# Nanobody design against a surface-adhesin protein E-like domain

The target is a surface-adhesin protein E-like domain-containing protein from Pseudomonadota. The site spreads across a face of β-strands, the adjoining loops and a helix near the C-terminus. The binder is a 122-residue nanobody, numbered sequentially rather than by an antibody scheme. All structures and outcomes here are model predictions, untested by experiment.

Target sequence: MNKLITVILGLLLSSACYASGNWVKIMENEDAVLFLDKDSITQTQVEHVKRAELIFNNKKNAYSTVTVYEINCKSKQDHRVKISDYEKADAQGKLLGSQVINEPLEPADQRAVDLICH

Starting nanobody: QVQLQESGGGLVQAGDSLRLSCTTSGSTRYIPYKGWFRQAPGEEREFGASINRFGYQNYADSVKGRFTISRDNAKNTVYLQMNSLKAEDTAVYYCAAPGLDSSRVFDFTYYWGQGTQVTVSS

Backbone model:
């Protein structure tokens, strides 16, 4: 009897996580979709540098990957700062691991500038 | 470009074991996980197993307890150990992985190998 209550609660939490808020679809094909979370856009402590999160959902299994991303809106350069993998789509379920990656700065995609830098 | 190369397929008897390998080569990209998929004749490609870069494993219900995925980071290789094989496991087995391009944050590519045939006779 007690074990059924735990399973039901876990399923309810999973179901509640499918409705994402203010996400913009960046790219999609038959295998995966990439979103920008517009509500994650914040000004960092560094002038002109904004931070945002991208969500990568795999359509072929349940995993998702969240990338913390920074863009300098003056120089129009960006890079990934941190990558985290999640058990379920939409950054839901257990965190499976994270890595700070500190990639070199590269020229930003104009779509990133348009969506993030006002 | 990233390339995925499968090996280890073949013809075996029901109850036998096989070990598949998938070696990744090419440009350096962030690859969050690698997976094995399979496709029987006339059927859709289905998920079998995956392993993420931190060692977390996921399995389809049809293979749980019989298949084990593992990785050797030094060789850029993932393995699928297939035990207690059944005729229903007969398929082409594909290795697949997404790549997050480090130079284009607003982009991704999904890579597939050419496949390796596994045939399990009764």
């Amino acid at each position: 009897m007690n074990k059924l209550i735990t399973v039901i609660l876990g399923l309810l939490l999973s179901s509640a996580c499918y409705a994402s808020g203010n996400w913009v679809k960046i790219m999609e094909n038959e295998d995966a979709v990439l979103f920008l979370d517009k509500d994650s856009i914040t000004q960092t402590q560094v002038e002109h540098v904004k931070r945002a999160e991208l969500i990568f959902n795999n359509k072929k299994n349940a995993y998702s990957t969240v990338t913390v991303y920074e863009i300098n809106c003056k120089s129009k350069q960006d890079h990934r700062v941190k990558i985290s993998d999640y058990e379920k789509a939409d950054a839901q379920g257990k965190l499976l691991g994270s890595q700070v990656i500190n990639e070199p700065l590269e020229p930003a995609d104009q779509r990133a500038v348009d969506l993030i830098c006002h | 470009q990233v390339q995925l190369q499968e090996s280890g397929g073949g013809l075996v008897q029901a109850g036998d074991s096989l070990r598949l390998s998938c070696t990744t080569s090419g440009s350096t990209r962030y690859i969050p996980y690698k997976g094995w998929f399979r496709q029987a004749p006339g059927e859709e490609r289905e998920f079998g197993a995956s392993i993420n870069r931190f060692g977390y494993q996921n399995y389809a219900d049809s293979v749980k307890g019989r298949f084990t995925i593992s990785r050797d980071n030094a060789k850029n290789t993932v393995y699928l150990q297939m035990n207690s094989l059944k005729a229903e496991d007969t398929a082409v087995y594909y290795c697949a992985a997404p790549g997050l391009d480090s130079s284009r944050v607003f982009d991704f590519t999904y890579y597939w190998g050419q496949g390796t045939q596994v045939t399990v006779s009764s």

Each candidate applies swaps to the working design, the best nanobody so far, and is compared with it.

## 1. Asp101→Glu + Asp107→Ser

The modelled interface improves, and both swaps enter the working design. In CDR3, position 101 keeps its backbone hydrogen bond to target Arg80, while position 107 still only grazes target Met27, Leu34 and Arg80. Binder Leu100 gains a backbone bond to Arg80, and binder Tyr30 trades its bond to target Asp85 for packing on Ile101 and Glu103. Removing a charge beside the hydrophobic Met27 and Leu34 may help, but neither swap is tested alone.

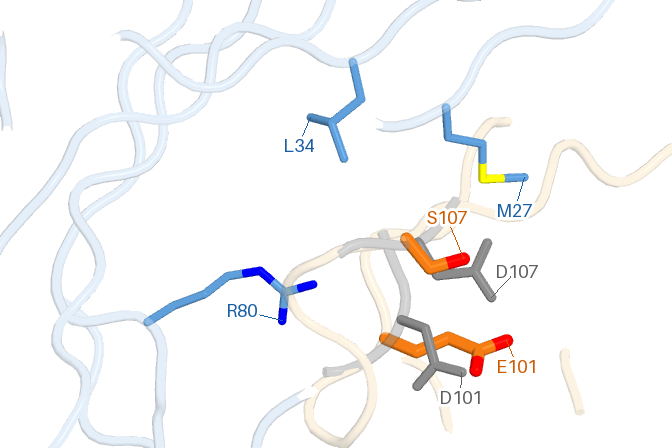
Asp107→Ser and Asp101→Glu near target Met27, Leu34 and Arg80, with old side chains gray, new ones orange and target residues blue. Throughout, dashed lines are the polar contacts of just the one model drawn; the text follows the consensus of the predictions, so the two can differ.

## 2. Tyr110→Asp

This candidate is predicted to bind worse and is dropped. The CDR3 tyrosine packs on target Asp31, whereas aspartate hydrogen-bonds to target Asn29 instead. Binder Tyr30 also loses its new packing, and framework Phe37 leaves target Lys60. A small carboxylate is probably a poor substitute for a ring beside an acidic loop.

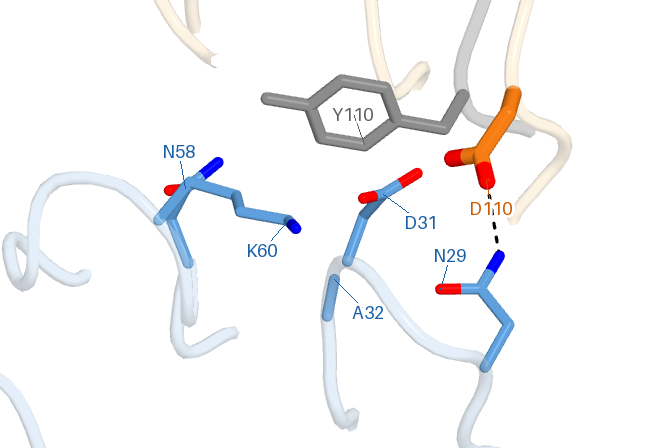
Tyr110→Asp with target Asn29, Asp31, Ala32, Asn58 and Lys60.

## 3. Ser50→Phe + Leu100→Asp + Ser103→Tyr

The result is inferior by the score, so the working design stays. In CDR2, Phe50 replaces a hydrogen bond to target Asn61 with packing on Asn61 and Tyr63. In CDR3, Asp100 adds a salt bridge to target Arg80, and Tyr103, formerly a serine with little contact, reaches target Thr65 and Tyr69. However, binder Phe47 leaves Asn61 and binder Pro98 leaves target Phe56. The new contacts may come at the expense of the existing fit.

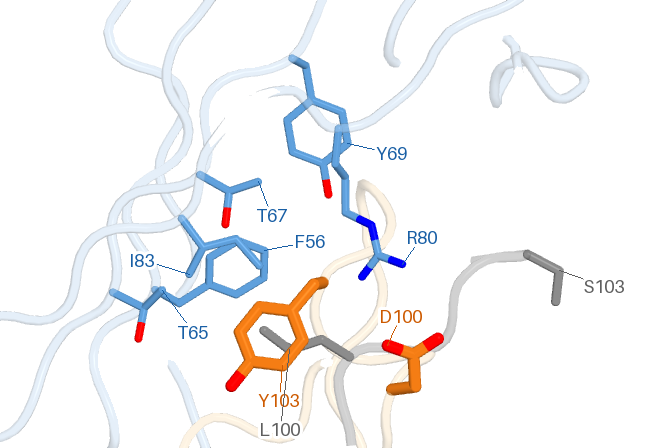
Ser103→Tyr and Leu100→Asp, with the old binder laid onto the new pose, among target Phe56, Thr65, Tyr69 and Arg80.

## 4. Pro32→Tyr + Arg53→Lys + Pro98→Glu

The modelled interface deteriorates sharply, and nothing is kept. Tyr32 in CDR1 gains packing on target Ile83, Lys53 preserves the CDR2 hydrogen bond to target Gln99, and Glu98 packs on target Phe56 as proline does. Yet binder Tyr33 loses both its bond and its packing with target Asn58. Removing two prolines could reshape the loops, and a charge against Phe56 may be costly, though these effects cannot be separated.

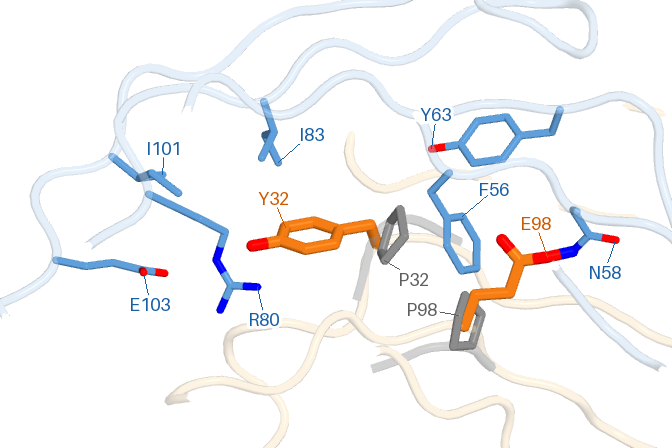
Pro32→Tyr and Pro98→Glu with target Phe56, Asn58, Tyr63 and Ile83.

## 5. Gln57→Phe

Predicted binding is essentially unchanged, and Gln57 stays. Either side chain at this CDR2 position merely brushes target Tyr63, so the ring seems to find no useful surface. The backbone bond from binder Leu100 to target Arg80 disappears without evident cost.

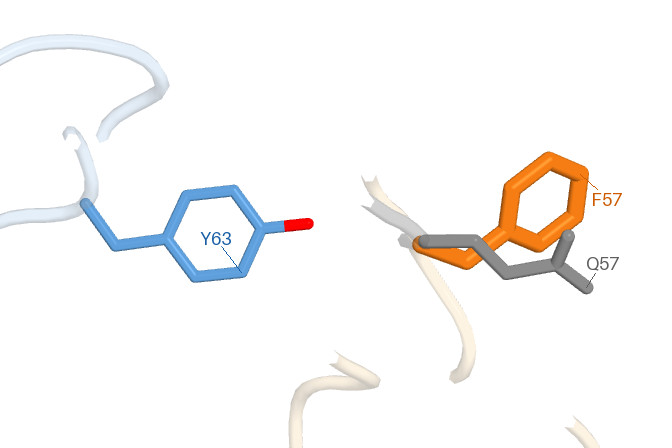
Gln57→Phe beside target Tyr63.

## 6. Tyr33→Asn

This swap is far inferior by the score and is discarded. The CDR1 tyrosine packs on target Asn58 and Tyr63 and hydrogen-bonds to Asn58. With asparagine, the model cannot place the nanobody reliably, so there are no new contacts to interpret. A short polar side chain probably cannot fill the space the ring occupies.

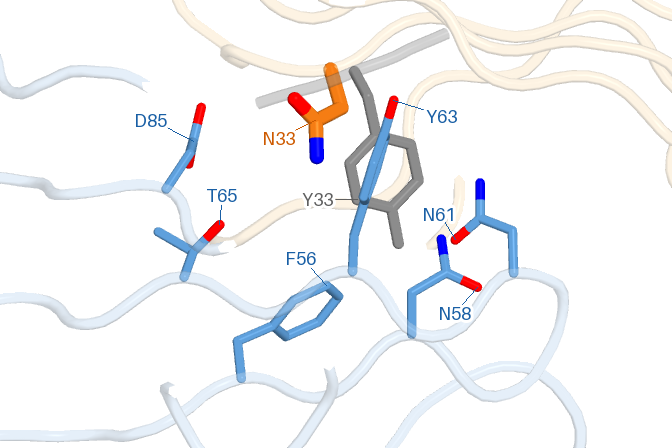
Tyr33→Asn with target Phe56, Asn58, Asn61 and Tyr63.

## 7. Phe106→Val

Predicted binding is much worse, and Phe106 is retained. This CDR3 ring sits between target strands and helix, against Ile26, Leu54, Tyr69, Asp109, Arg111, Ala112, Leu115 and Ile116. Valine reaches only Asp109, and nearby binder residues 101, 102 and 105 lose contacts too. The largely hydrophobic pocket appears to need a big side chain, which may also anchor the surrounding loop.

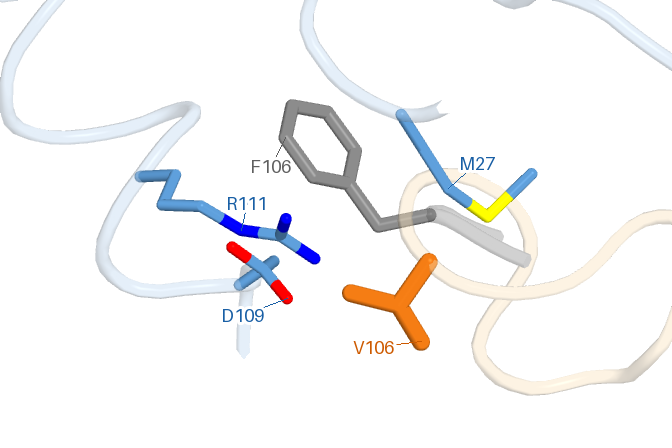
Phe106→Val, with the old binder laid onto the new pose, near target Met27, Asp109 and Arg111.

## 8. Tyr110→Lys

The modelled interface deteriorates greatly, so Tyr110 stays. Lysine keeps the packing on target Asp31 and adds salt bridges to Glu30 and Asp31. Elsewhere in CDR3, however, Pro98, Leu100 and Ser102 lose their contacts with target Phe56, Arg80 and Glu103, respectively. Since both charges fare worse here, the ring's shape probably matters more than matching the acidic loop.

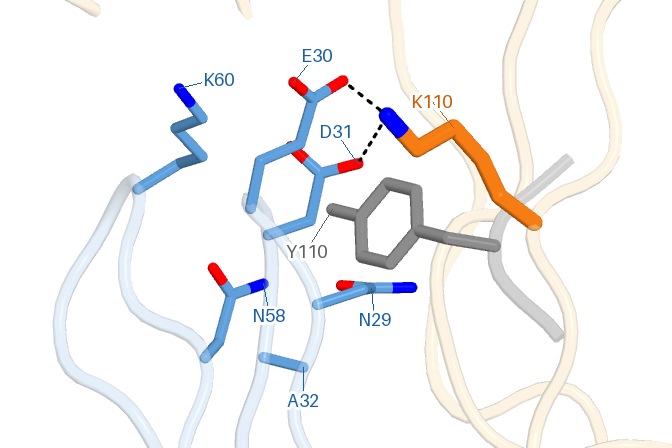
Tyr110→Lys with target Asn29, Glu30, Asp31 and Ala32.

## 9. Arg104→Asn

The candidate is predicted to bind better and becomes the working design. Arginine at this CDR3 position makes only a glancing contact with target Arg80, a like charge. Asparagine packs on target Asp109 and hydrogen-bonds to it. With no other contact changes, the gain plausibly comes from this well-placed amide, perhaps helped by reduced repulsion.

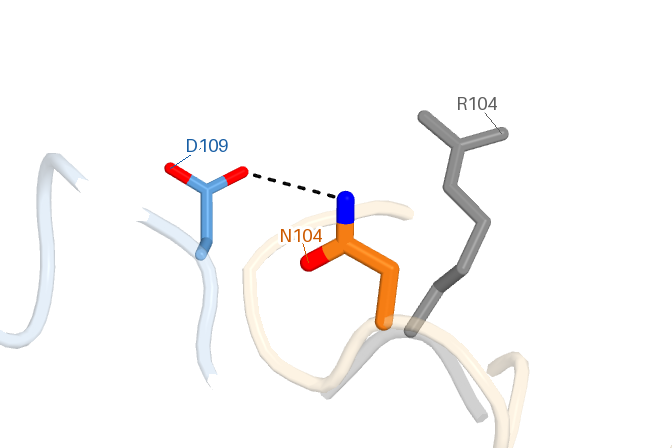
Arg104→Asn beside target Asp109.

## 10. Pro32→Arg + Asn52→Ser

The score is about level, and neither swap is adopted. Unlike the lightly touching proline, Arg32 packs on target Thr65 and Ile83, forms a salt bridge with Asp85 and hydrogen-bonds to Gln99. Ser52, like asparagine, makes only slight contact, and neighbouring CDR2 residues adjust their packing. The cost of shedding water from these polar groups may offset the added contacts.

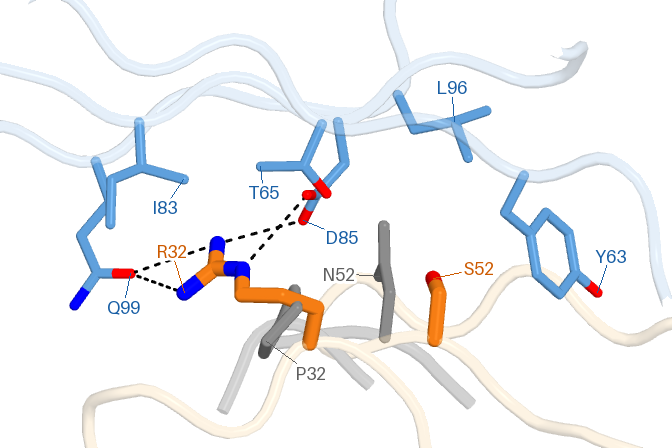
Pro32→Arg and Asn52→Ser with target Thr65, Ile83, Asp85, Leu96 and Gln99.

## 11. Ser50→Pro + Phe106→Tyr

This pair is predicted to bind far worse and is set aside. Pro50 packs on target Tyr63, which serine only skims, while binder Tyr33 loses its hold on target Asn58. Tyr106 stays in the pocket but loses packing on target Tyr69 and Asp109 and the backbone bond to Arg111. Proline may distort the base of CDR2, but this candidate alone cannot assign the loss to either swap.

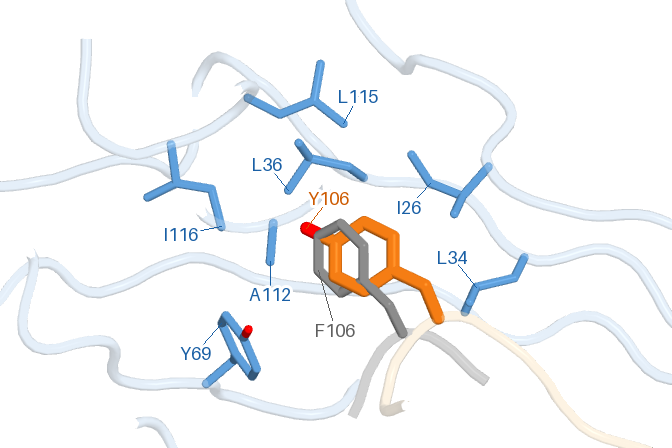
Phe106→Tyr among target Ile26, Leu34, Tyr69, Ala112 and Ile116.

## 12. Tyr56→Glu + Asn104→Gln

The modelled interface deteriorates, leaving the working design as it is. Glu56 in CDR2 keeps the backbone bond to target Tyr63 and the packing on Leu96, but no longer packs on Tyr63. Gln104 loses the bond and packing with target Asp109 and only grazes Arg80. Either loss could matter, and the longer amide seems poorly matched to Asp109.

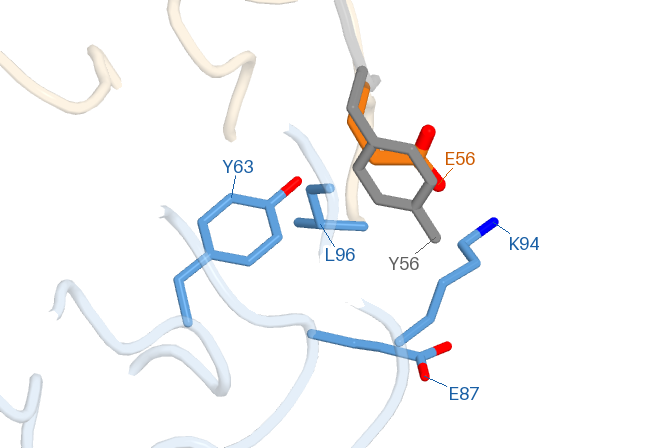
Tyr56→Glu with target Tyr63, Glu87, Lys94 and Leu96.

## 13. Arg29→Leu + Asp in place of Glu101 + Phe106→Tyr

Predicted binding holds about steady, and the swaps are not carried forward. Leu29 gives up a CDR1 salt bridge to target Glu103, and Asp101 keeps the backbone bond to target Arg80. This time Tyr106 preserves the phenylalanine's contacts and adds a hydrogen bond to target Tyr69. The pocket can apparently accept tyrosine, which points suspicion toward Pro50, or its pairing with Tyr106, in candidate 11.

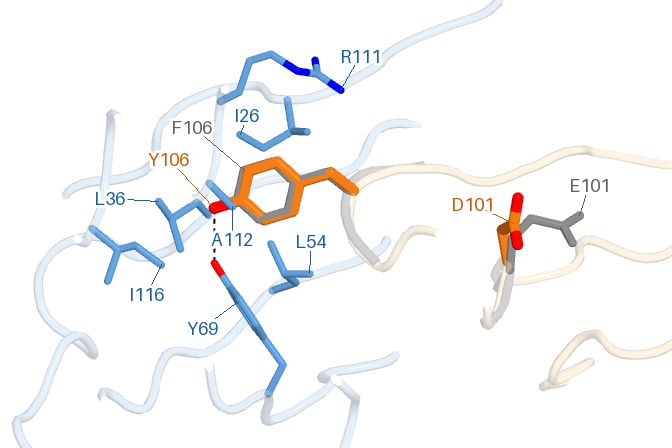
Phe106→Tyr and Glu101→Asp, with target Ile26, Leu54, Tyr69, Arg111 and Ala112.

## 14. Ser102→Ala + Val105→Ala

The score shows no clear change, so the working design stands. Ala102 loosens the CDR3 contact with target Glu103. Ala105 still packs on target Tyr69 and Arg80 but no longer reaches His79, while binder Arg53 gains packing on target Ile83. These two positions appear tolerant of trimming.

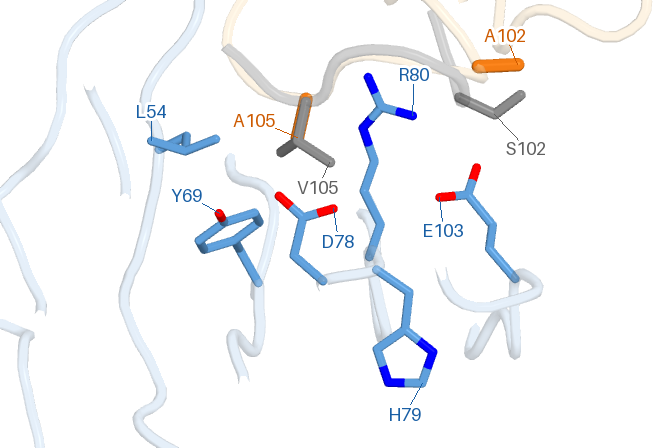
Val105→Ala and Ser102→Ala with target Tyr69, His79, Arg80 and Glu103.

## 15. Tyr30→Leu + Tyr33→Phe + Glu101→Asp

The candidate is superior by the score, and all three swaps join the working design. Leu30 largely lets go of target Ile83, and Asp101 keeps its backbone bond to Arg80. Phe33 loses the hydrogen bond to target Asn58 but packs on Asn58, Asn61 and Tyr63, suggesting that the ring matters more than the hydroxyl. Binder Arg53 exchanges its bond to target Gln99 for packing on Ile83 and a salt bridge with Asp85. Binder Asn58 also gains a bond to target Asn61, while binder Tyr110 stops packing on target Asn58. No single swap can be credited.

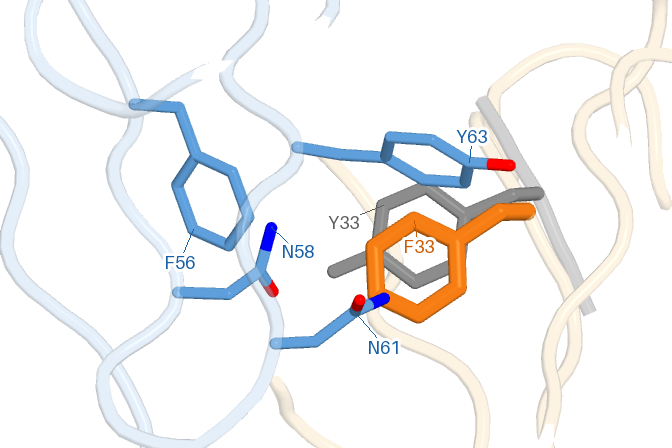
Tyr33→Phe with target Phe56, Asn58, Asn61 and Tyr63.

## 16. Pro98→Arg

The nanobody is predicted to bind much worse, and Pro98 remains. Arginine still packs on target Phe56 and adds a hydrogen bond to Thr65. However, binder Phe33 loses target Asn58, Ser50 loses its bond to Asn61, and Arg53 swaps its Asp85 salt bridge for a bond to Gln99. As in candidate 4, a charged replacement accompanies lost packing at binder position 33, so compact, rigid proline probably helps the loops sit together.

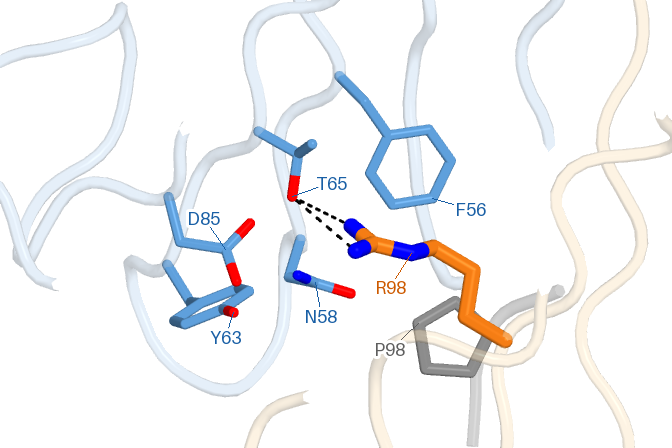
Pro98→Arg with target Phe56, Asn58, Tyr63, Thr65 and Asp85.

## The resulting design

The best design is candidate 15, which is far superior to the start by the score and has a confidently modelled interface. Its net changes are Tyr30→Leu + Tyr33→Phe + Arg104→Asn + Asp107→Ser, with position 101 back at aspartate.

Final nanobody: QVQLQESGGGLVQAGDSLRLSCTTSGSTRLIPFKGWFRQAPGEEREFGASINRFGYQNYADSVKGRFTISRDNAKNTVYLQMNSLKAEDTAVYYCAAPGLDSSNVFSFTYYWGQGTQVTVSS

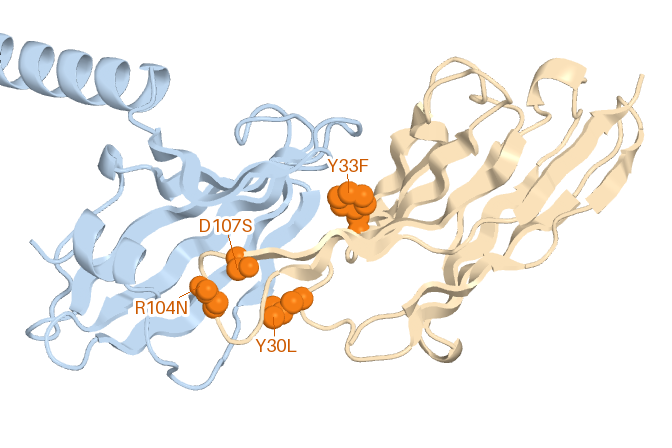
The whole final complex, with the target pale blue, the binder pale orange and side chains that differ from the start as orange spheres.

## What this target wants

The predictions favor aromatic rings at three binder positions. Position 106 needs phenylalanine, or possibly tyrosine, in the pocket lined by target Ile26, Leu54, Tyr69 and Ala112. Position 33 needs a ring against target Asn58 and Tyr63, with the hydroxyl optional. Position 110 does best as tyrosine beside target Asp31. Binder Phe108 also packs broadly, from target Met27 to Leu34 and on Phe56, although it is never varied.

Around these rings, the models favor Pro98 against target Phe56 and a short amide at 104 bonding to target Asp109. Binder position 101 meets target Arg80 through its backbone and accepts either acid. Ser107 and Leu30 belong to improved combinations but are individually unproven, while binder positions 57, 102 and 105 look tolerant.

The predictions argue against shrinking the rings at 33 and 106, placing a charge at 98 or 110 and, less certainly, replacing Ser50 with phenylalanine or proline. A new salt bridge or hydrogen bond is a poor trade in these models when it disturbs the established packing.